Client: The target is a bacterial DUF3024 domain-containing protein: MRNELDLSFRVQGQSVEIFEIRPMWREPDKKIEGSVAKATYVKTSKVWKVYWQRADLKWHSYKPNPQVKTLAEFLEVVDRDEYACFFG

The starting antibody Fv, numbered sequentially along each chain: VH: EVKLVESGGDLVKPGGSLKLSCAASGFTFSRYYMSWVRQTPDKRLEWVATISDGGSETYYPDSVKGRFTISRDNAKNTLYLQMSSLKSEDTAMYYCARSIILDRMLFLYWGQGTTVTVSS VL: DIELTQSPSSLTVTAGEKVTMSCKSSQSLYRKRNGVDGLTWYQQKPGQPPKLLIYWASLRASGVPDRFTGSGSGRDFTLTISSVQAEDLAVYYCQNNYTESTTFGAGTKLELK

Folding the sequences together gives this model.
């Protein structure tokens, strides 16, 4: 069982989702993906809308940066985690 | 501002040993995979070692496996590279590098480097 | 081991010209789980460490000018500079980050007339 942060991501079309990978409680050899953040491109406004998943397991707008101009900016926002929202 | 400062580079004889250090600041050090990458005199870049955020996993290419040991002290925000059985082909500028959090081998920040020369 | 072959080894161009350089991989760099190609471009100016330029084949790192475009997929990748500026004089390296066992190309040196 691992005490380190284990992250993955999936890029599909104009959407990027970021997951934390955790062992299952009673089956530690089995892994589960927990959603952390996502960004979705909105073609009409030409921005990436930024969301994070809160304890209610629903997607909420990420208020410090509710949108960014590029995917790379989203990834930088997540990498910095300035407000400790993504990785806590 | 993210800052990585390498030290410990020196002139050593073949078969010798040397320990490099990298002082990290401006980010939560314990959250990130860290790596050493070297640049040989002919300007080729070669990956040398990678260590996980907690230090539980280490990775090396065959060229240094068994001779080099990467380690970290998260309380001191410091990355290390212990080199032994040094060869002339280990002569290089050694860079400390921090990956982006999402991609372990994608090096976003680099230090200035420290020079290791292995010569008779 | 994944081998990366960069060509040409050097280019000499006039400011404002379009530049194209190639990176070819001995095997596909497509990462199915992530939906990206594990191909990264770095810029290294004299006396400086490498600087991240483009990752996942086509994604410009934050702060990288629009004149830099990464393209290609699988085994064949291209870096294009649409109008070369004086500050673009550097060696450009590609990197495979398909797995934990990463390798670099030999570099393409860009010089200005």
């Amino acid at each position: 069982m691992r005490n380190e942060l284990d992250l993955s991501f999936r890029v599909q079309g104009q959407s990027v989702e970021i997951f934390e990978i955790r062992p299952m409680w009673r089956e530690p050899d089995k892994k589960i993906e927990g959603s952390v953040a996502k960004a979705t491109y909105v073609k009409t406004s030409k921005v990436w809308k930024v969301y994070w998943q809160r304890a209610d397991l629903k997607w909420h707008s990420y208020k410090p940066n509710p949108q960014v101009k590029t995917l790379a900016e989203f990834l930088e926002v997540v990498d910095r985690d300035e407000y400790a929202c993504f990785f806590g | 501002e993210v800052k990585l400062v390498e030290s410990g580079g020196d002139l050593v004889k073949p078969g010798g040993s040397l320990k490099l250090s990298c002082a990290a600041s401006g980010f939560t050090f314990s959250r990130y995979y860290m790596s050493w990458v070297r640049q040989t005199p002919d300007k080729r870049l070669e990956w040398v070692a990678t260590i996980s955020d907690g230090g539980s996993e280490t990775y090396y290419p065959d060229s240094v496996k068994g001779r080099f040991t990467i380690s970290r002290d998260n309380a001191k925000n410091t990355l290390y590279l212990q080199m032994s059985s040094l060869k002339s082909e280990d002569t290089a500028m050694y860079y400390c590098a921090r990956s982006i959090i999402l991609d372990r081998m994608l090096f976003l920040y680099w230090g200035q480097g420290t020079t290791v020369t292995v010569s008779s | 081991d994944i081998e990366l072959t960069q060509s040409p080894s050097s280019l000499t161009v006039t400011a404002g010209e379009k530049v194209t350089m190639s990176c070819k991989s001995s095997q596909s760099l497509y990462r199915k789980r992530n939906g990206v190609d594990g191909l990264t471009w770095y810029q290294q100016k004299p006396g400086q460490p490498p600087k991240l330029l483009i990752y996942w084949a086509s994604l410009r790192a934050s702060g990288v000018p629009d004149r830099f475009t990464g393209s290609g997929s699988g085994r064949d990748f291209t870096l294009t500079i649409s109008s070369v500026q004086a500050e673009d004089l550097a060696v450009y390296y590609c990197q495979n980050n398909y797995t934990e066992s990463t390798t670099f190309g030999a570099g393409t040196k860009l010089e200005l007339k």

Consultant: All structures and changes in binding here are computed predictions, not measurements.

Client: The first trial is light Gly35Thr + Ala61Pro. The originals only graze target Val11 and Ala72, respectively.

Consultant: The pair is predicted to be tolerated, so the starting design remains the incumbent. Light Thr35 hydrogen-bonds to target Val11's backbone, and light Ser62's backbone to target Glu76, without evident benefit.

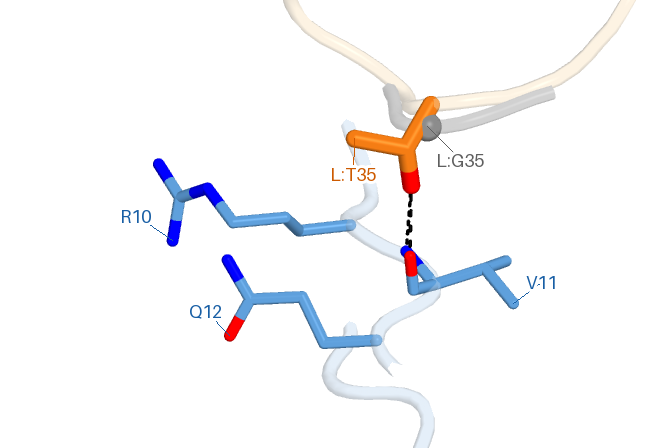
Light Gly35Thr beside target Arg10, Val11 and Gln12, with the old side chain gray, the new orange and target residues blue. Throughout, dashed lines are the polar contacts of just the one model drawn; only those that persist from model to model count as bonds in the text.

Client: What about heavy Asp53Asn + light Arg31Met? The aspartate lies against target Glu4, a like charge, and hydrogen-bonds to Leu5's backbone; the arginine skims target Phe9.

Consultant: Predicted binding is essentially unchanged. Asparagine removes the charge and adds a bond to target Asn3's backbone, while methionine stays peripheral. Perhaps that repulsion costs little.

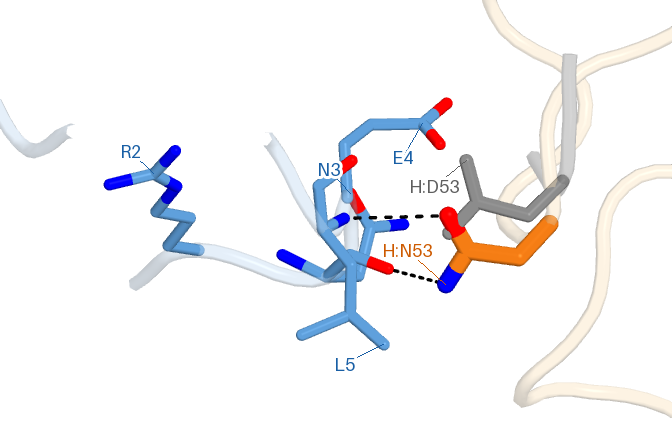
Heavy Asp53Asn near target Asn3, Glu4 and Leu5.

Client: And heavy Asp53Arg alone, reversing the charge beside target Glu4?

Consultant: It is predicted to be tolerated, and isn't kept. Arginine forms a salt bridge with target Asp6 and touches Leu7, but the Leu5 bond goes, possibly an even trade.

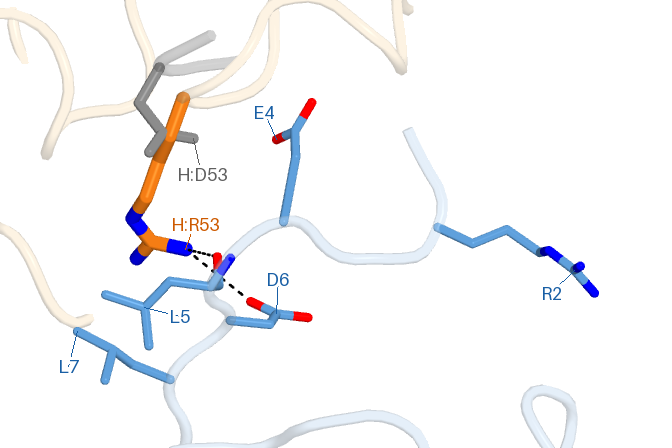
Heavy Asp53Arg with target Glu4, Leu5, Asp6 and Leu7.

Client: Light Trp56Lys replaces a ring resting against target Phe9 and Leu75.

Consultant: That is predicted to be severely damaging. No reliable bound structure emerges, but a flexible, charged lysine probably covers these hydrophobic residues poorly.

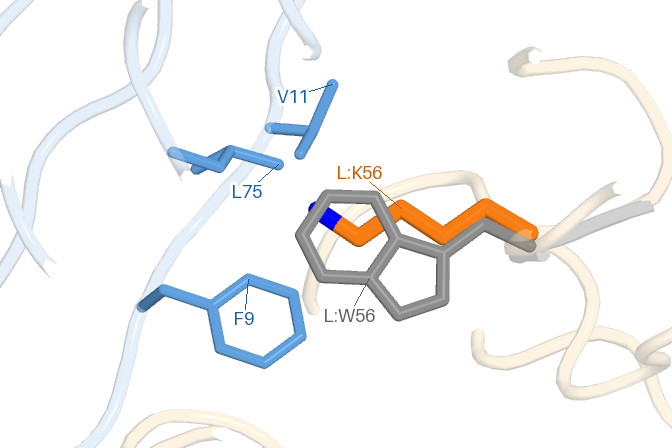
Light Trp56Lys overlaid on the earlier design's pose, with target Phe9, Val11 and Leu75.

Client: How about heavy Gly55Asn + light Arg60Trp? The glycine's backbone hydrogen-bonds to target Glu4; the arginine just reaches target Ala72.

Consultant: Together they are predicted to be very damaging, and the binding geometry is uncertain. The heavy loop may need glycine's backbone freedom, but either substitution could be responsible.

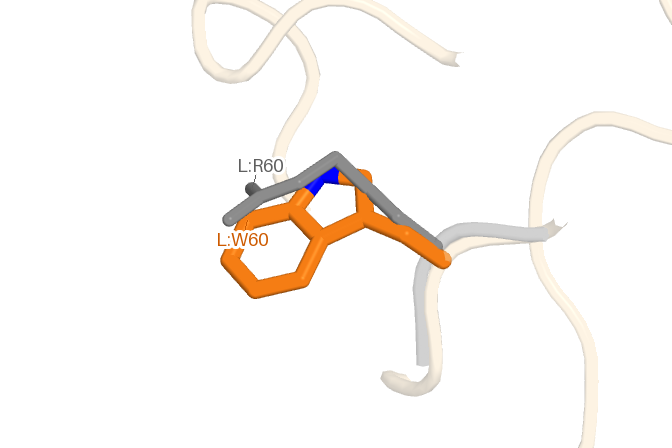
Light Arg60Trp, with no target residue near enough to draw.

Client: Light Asn34Trp? This asparagine hydrogen-bonds to target Ser8 and the backbones of Phe9 and Val11, and leans on Phe9.

Consultant: The prediction is strongly damaging. Tryptophan touches target Ser8 and Phe9 but makes none of those bonds, and heavy-chain links to target Leu5 and Asp6 disappear too. Bulk apparently cannot replace polar pairing with this strand.

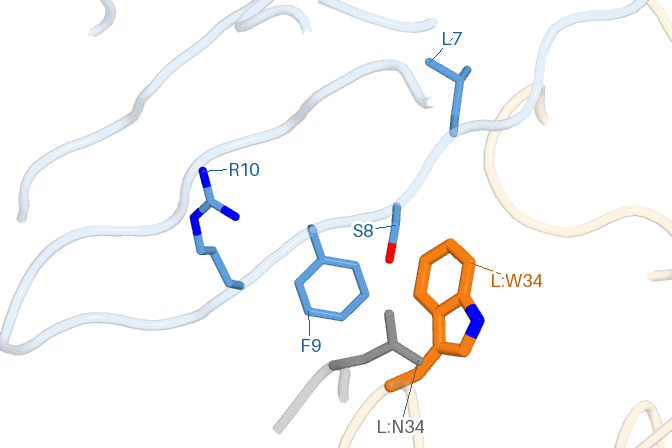
Light Asn34Trp beside target Ser8, Phe9 and Arg10.

Client: Light Asn34Phe + Gly35Val changes that same asparagine and the glycine bordering target Val11.

Consultant: This is also predicted to be highly damaging, with no dependable structure. Losing asparagine's hydrogen bonds would fit both trials, though valine may contribute.

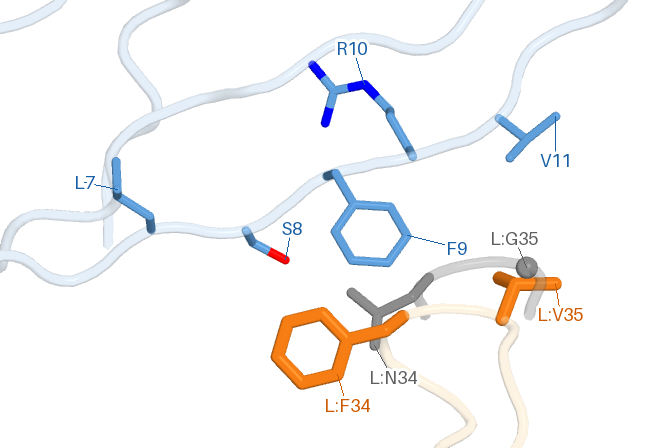
Light Asn34Phe + Gly35Val along target Leu7 through Val11.

Client: What of light Ser62Thr, where serine hydrogen-bonds to target Glu76?

Consultant: Threonine is predicted to be tolerated, leaving the incumbent in place. It adds contact with that glutamate and preserves the bond, probably because it retains a hydroxyl.

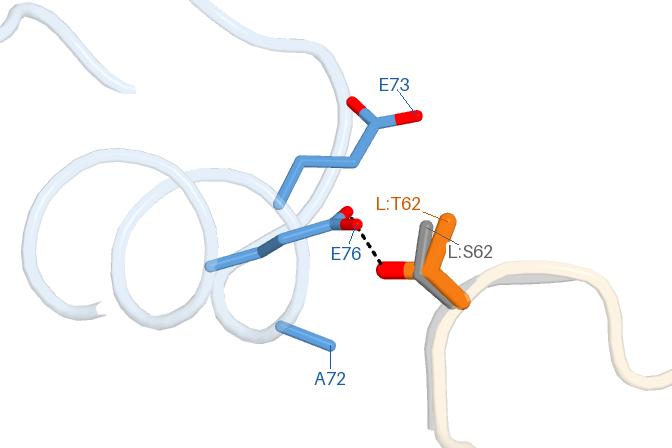
Light Ser62Thr near target Ala72, Glu73 and Glu76.

Client: Heavy Arg104Tyr changes the salt-bridge partner of target Asp6.

Consultant: It is predicted to be damaging. Tyrosine finds no lasting contact, and heavy Asp53 loses its bond to target Leu5. The positive charge likely matters here.

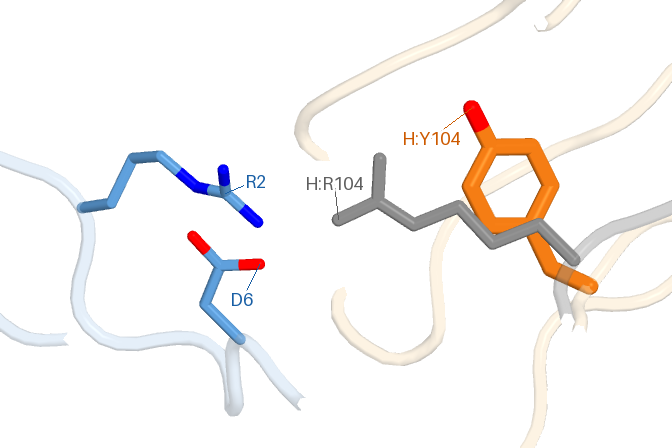
Heavy Arg104Tyr with target Arg2 and Asp6.

Client: And heavy Ile100Leu? Isoleucine only brushes target Asp79.

Consultant: This substitution is predicted to be advantageous and gives a new incumbent. Leucine settles against target Asp79, suggesting that branching farther from the backbone fits better.

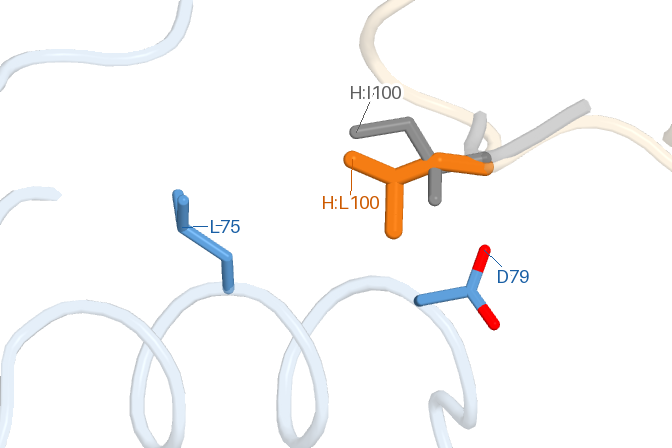
Heavy Ile100Leu beside target Leu75 and Asp79.

Client: Next is heavy Tyr32Met + light Tyr55Trp. The heavy tyrosine hydrogen-bonds to target Asp79's backbone; the light one contacts target Leu75.

Consultant: Against the new incumbent, they are predicted to be damaging. Tryptophan spreads over target Ala72, Leu75 and Glu76, while methionine loses the bond. Either that loss or the larger ring could explain it.

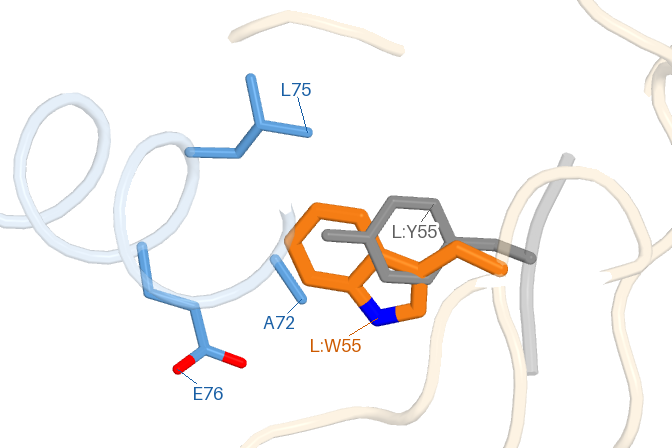
Light Tyr55Trp with target Ala72, Leu75 and Glu76.

Client: Heavy Leu102Ile + light Gly38Phe? The leucine touches target Ile18; the glycine has no consistent partner.

Consultant: The combination is predicted to be advantageous, and both join the incumbent. Isoleucine reaches target Phe9, Ile18 and Leu75, and the new ring also meets Phe9. Fuller hydrophobic coverage probably helps, though neither substitution is tested alone.

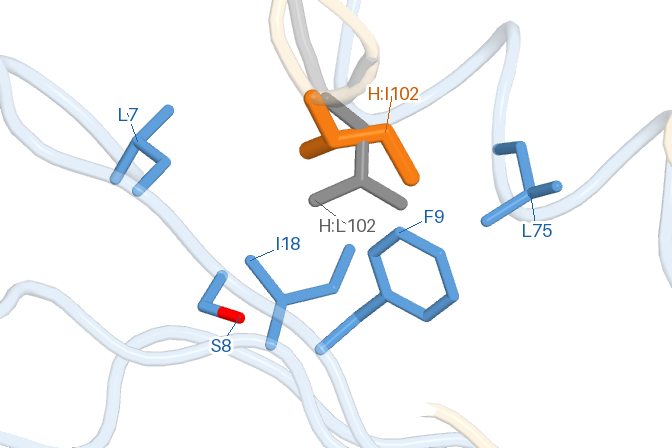
Heavy Leu102Ile among target Phe9, Ile18 and Leu75.

Client: Consider heavy Arg98Asp + Leu108Ser. The arginine forms a salt bridge with target Asp79, which the leucine grazes.

Consultant: These are predicted to be severely damaging. Neither new residue holds a target contact. Swapping the bridge for a like charge is a plausible cause, but losing leucine may also unsettle the loop.

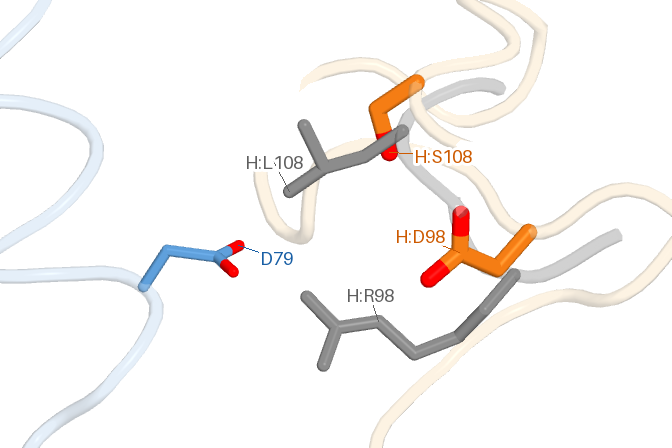
Heavy Arg98Asp + Leu108Ser near target Asp79.

Client: What about heavy Asp53Arg + light Ser62Val? The aspartate still adjoins target Glu4 and bonds to Leu5; the serine bonds to target Glu76.

Consultant: Predicted to be advantageous, both are carried forward. Arginine lies against target Leu5, retaining that bond, and its backbone bonds to Glu4. Valine contacts target Ala72, Glu73 and Glu76. Arginine alone is neutral in the starting design, so the gain may reflect valine, the pairing or the changed background.

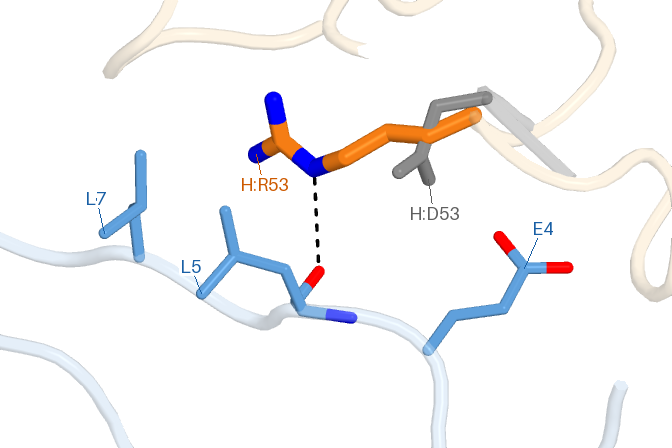
Heavy Asp53Arg beside target Glu4, Leu5 and Leu7.

Client: Heavy Tyr32Phe + Ser52Gln? The originals hydrogen-bond to target Asp79's backbone and Glu4, respectively.

Consultant: They are predicted to be tolerated, and the incumbent stands. Phenylalanine rests on target Asp79 and glutamine bonds to target Asn3's backbone, perhaps offsetting lost bonds, including those from heavy Gly54 and Gly55 to target Glu4.

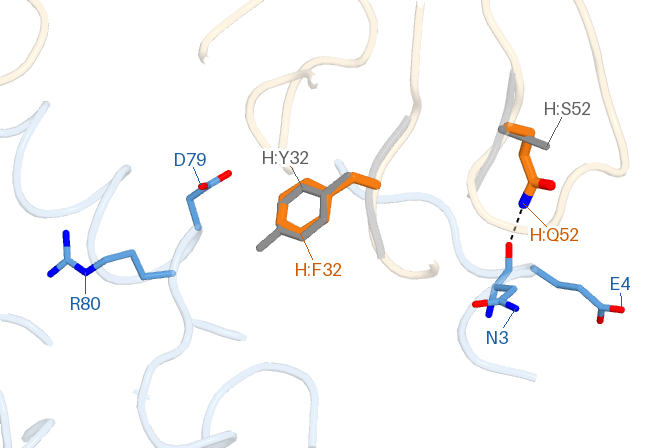
Heavy Tyr32Phe + Ser52Gln with target Asn3, Glu4, Asp79 and Arg80.

Client: And heavy Ser56Ile + Ser99Tyr? The first serine hydrogen-bonds to target Met1 and Glu4; the second skims target Asp79.

Consultant: That pair is predicted to be damaging. Isoleucine touches target Glu4 without either bond, heavy Gly55 loses its bond too, and tyrosine stays marginal. The polar losses may outweigh contacts gained elsewhere, though tyrosine's bulk could also matter.

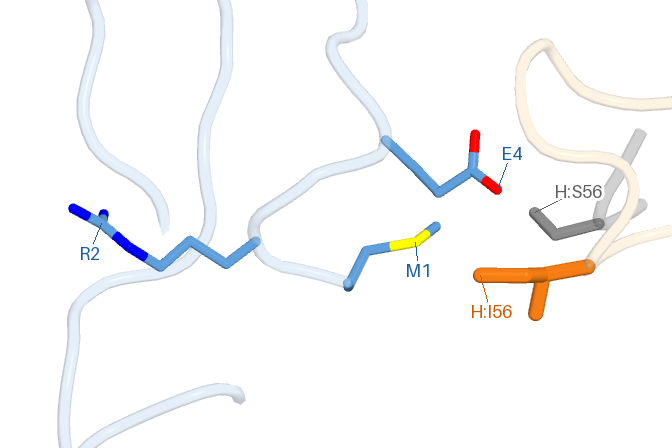
Heavy Ser56Ile near target Met1, Arg2 and Glu4.

Client: Which design comes out best?

Consultant: The one with heavy Asp53Arg + Ile100Leu + Leu102Ile and light Gly38Phe + Ser62Val, predicted to bind far better than the start, with a confidently modelled interface: VH: EVKLVESGGDLVKPGGSLKLSCAASGFTFSRYYMSWVRQTPDKRLEWVATISRGGSETYYPDSVKGRFTISRDNAKNTLYLQMSSLKSEDTAMYYCARSLIIDRMLFLYWGQGTTVTVSS VL: DIELTQSPSSLTVTAGEKVTMSCKSSQSLYRKRNGVDFLTWYQQKPGQPPKLLIYWASLRAVGVPDRFTGSGSGRDFTLTISSVQAEDLAVYYCQNNYTESTTFGAGTKLELK

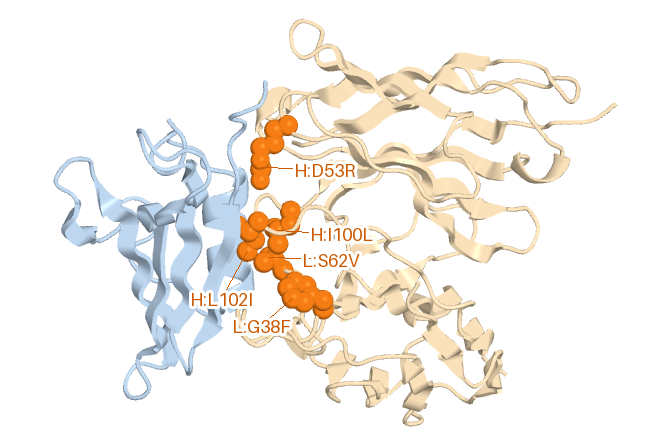
The final complex, with the target pale blue, the binder pale orange and substituted side chains as orange spheres.

Client: What does this target want from a binder?

Consultant: The predictions favor hydrophobic cover over target Phe9, Ile18 and Leu75, from aromatic light Trp56 and Phe38 and branched heavy Ile102. Around target Asp79 they favor positive heavy Arg98 and aliphatic heavy Leu100 and Ile101, with light Val62 along the same helix.

Polar partners matter too: light Asn34 for the target strand, heavy Arg104 for target Asp6, and small heavy Gly55 and Ser56, alongside Arg53, around target Glu4.

They argue against aromatics at light 34, lysine at light 56 and removing those salt bridges, though paired substitutions leave individual roles uncertain. Extra contacts alone don't ensure better predicted binding; the gains come where packing grows and the main polar anchors survive.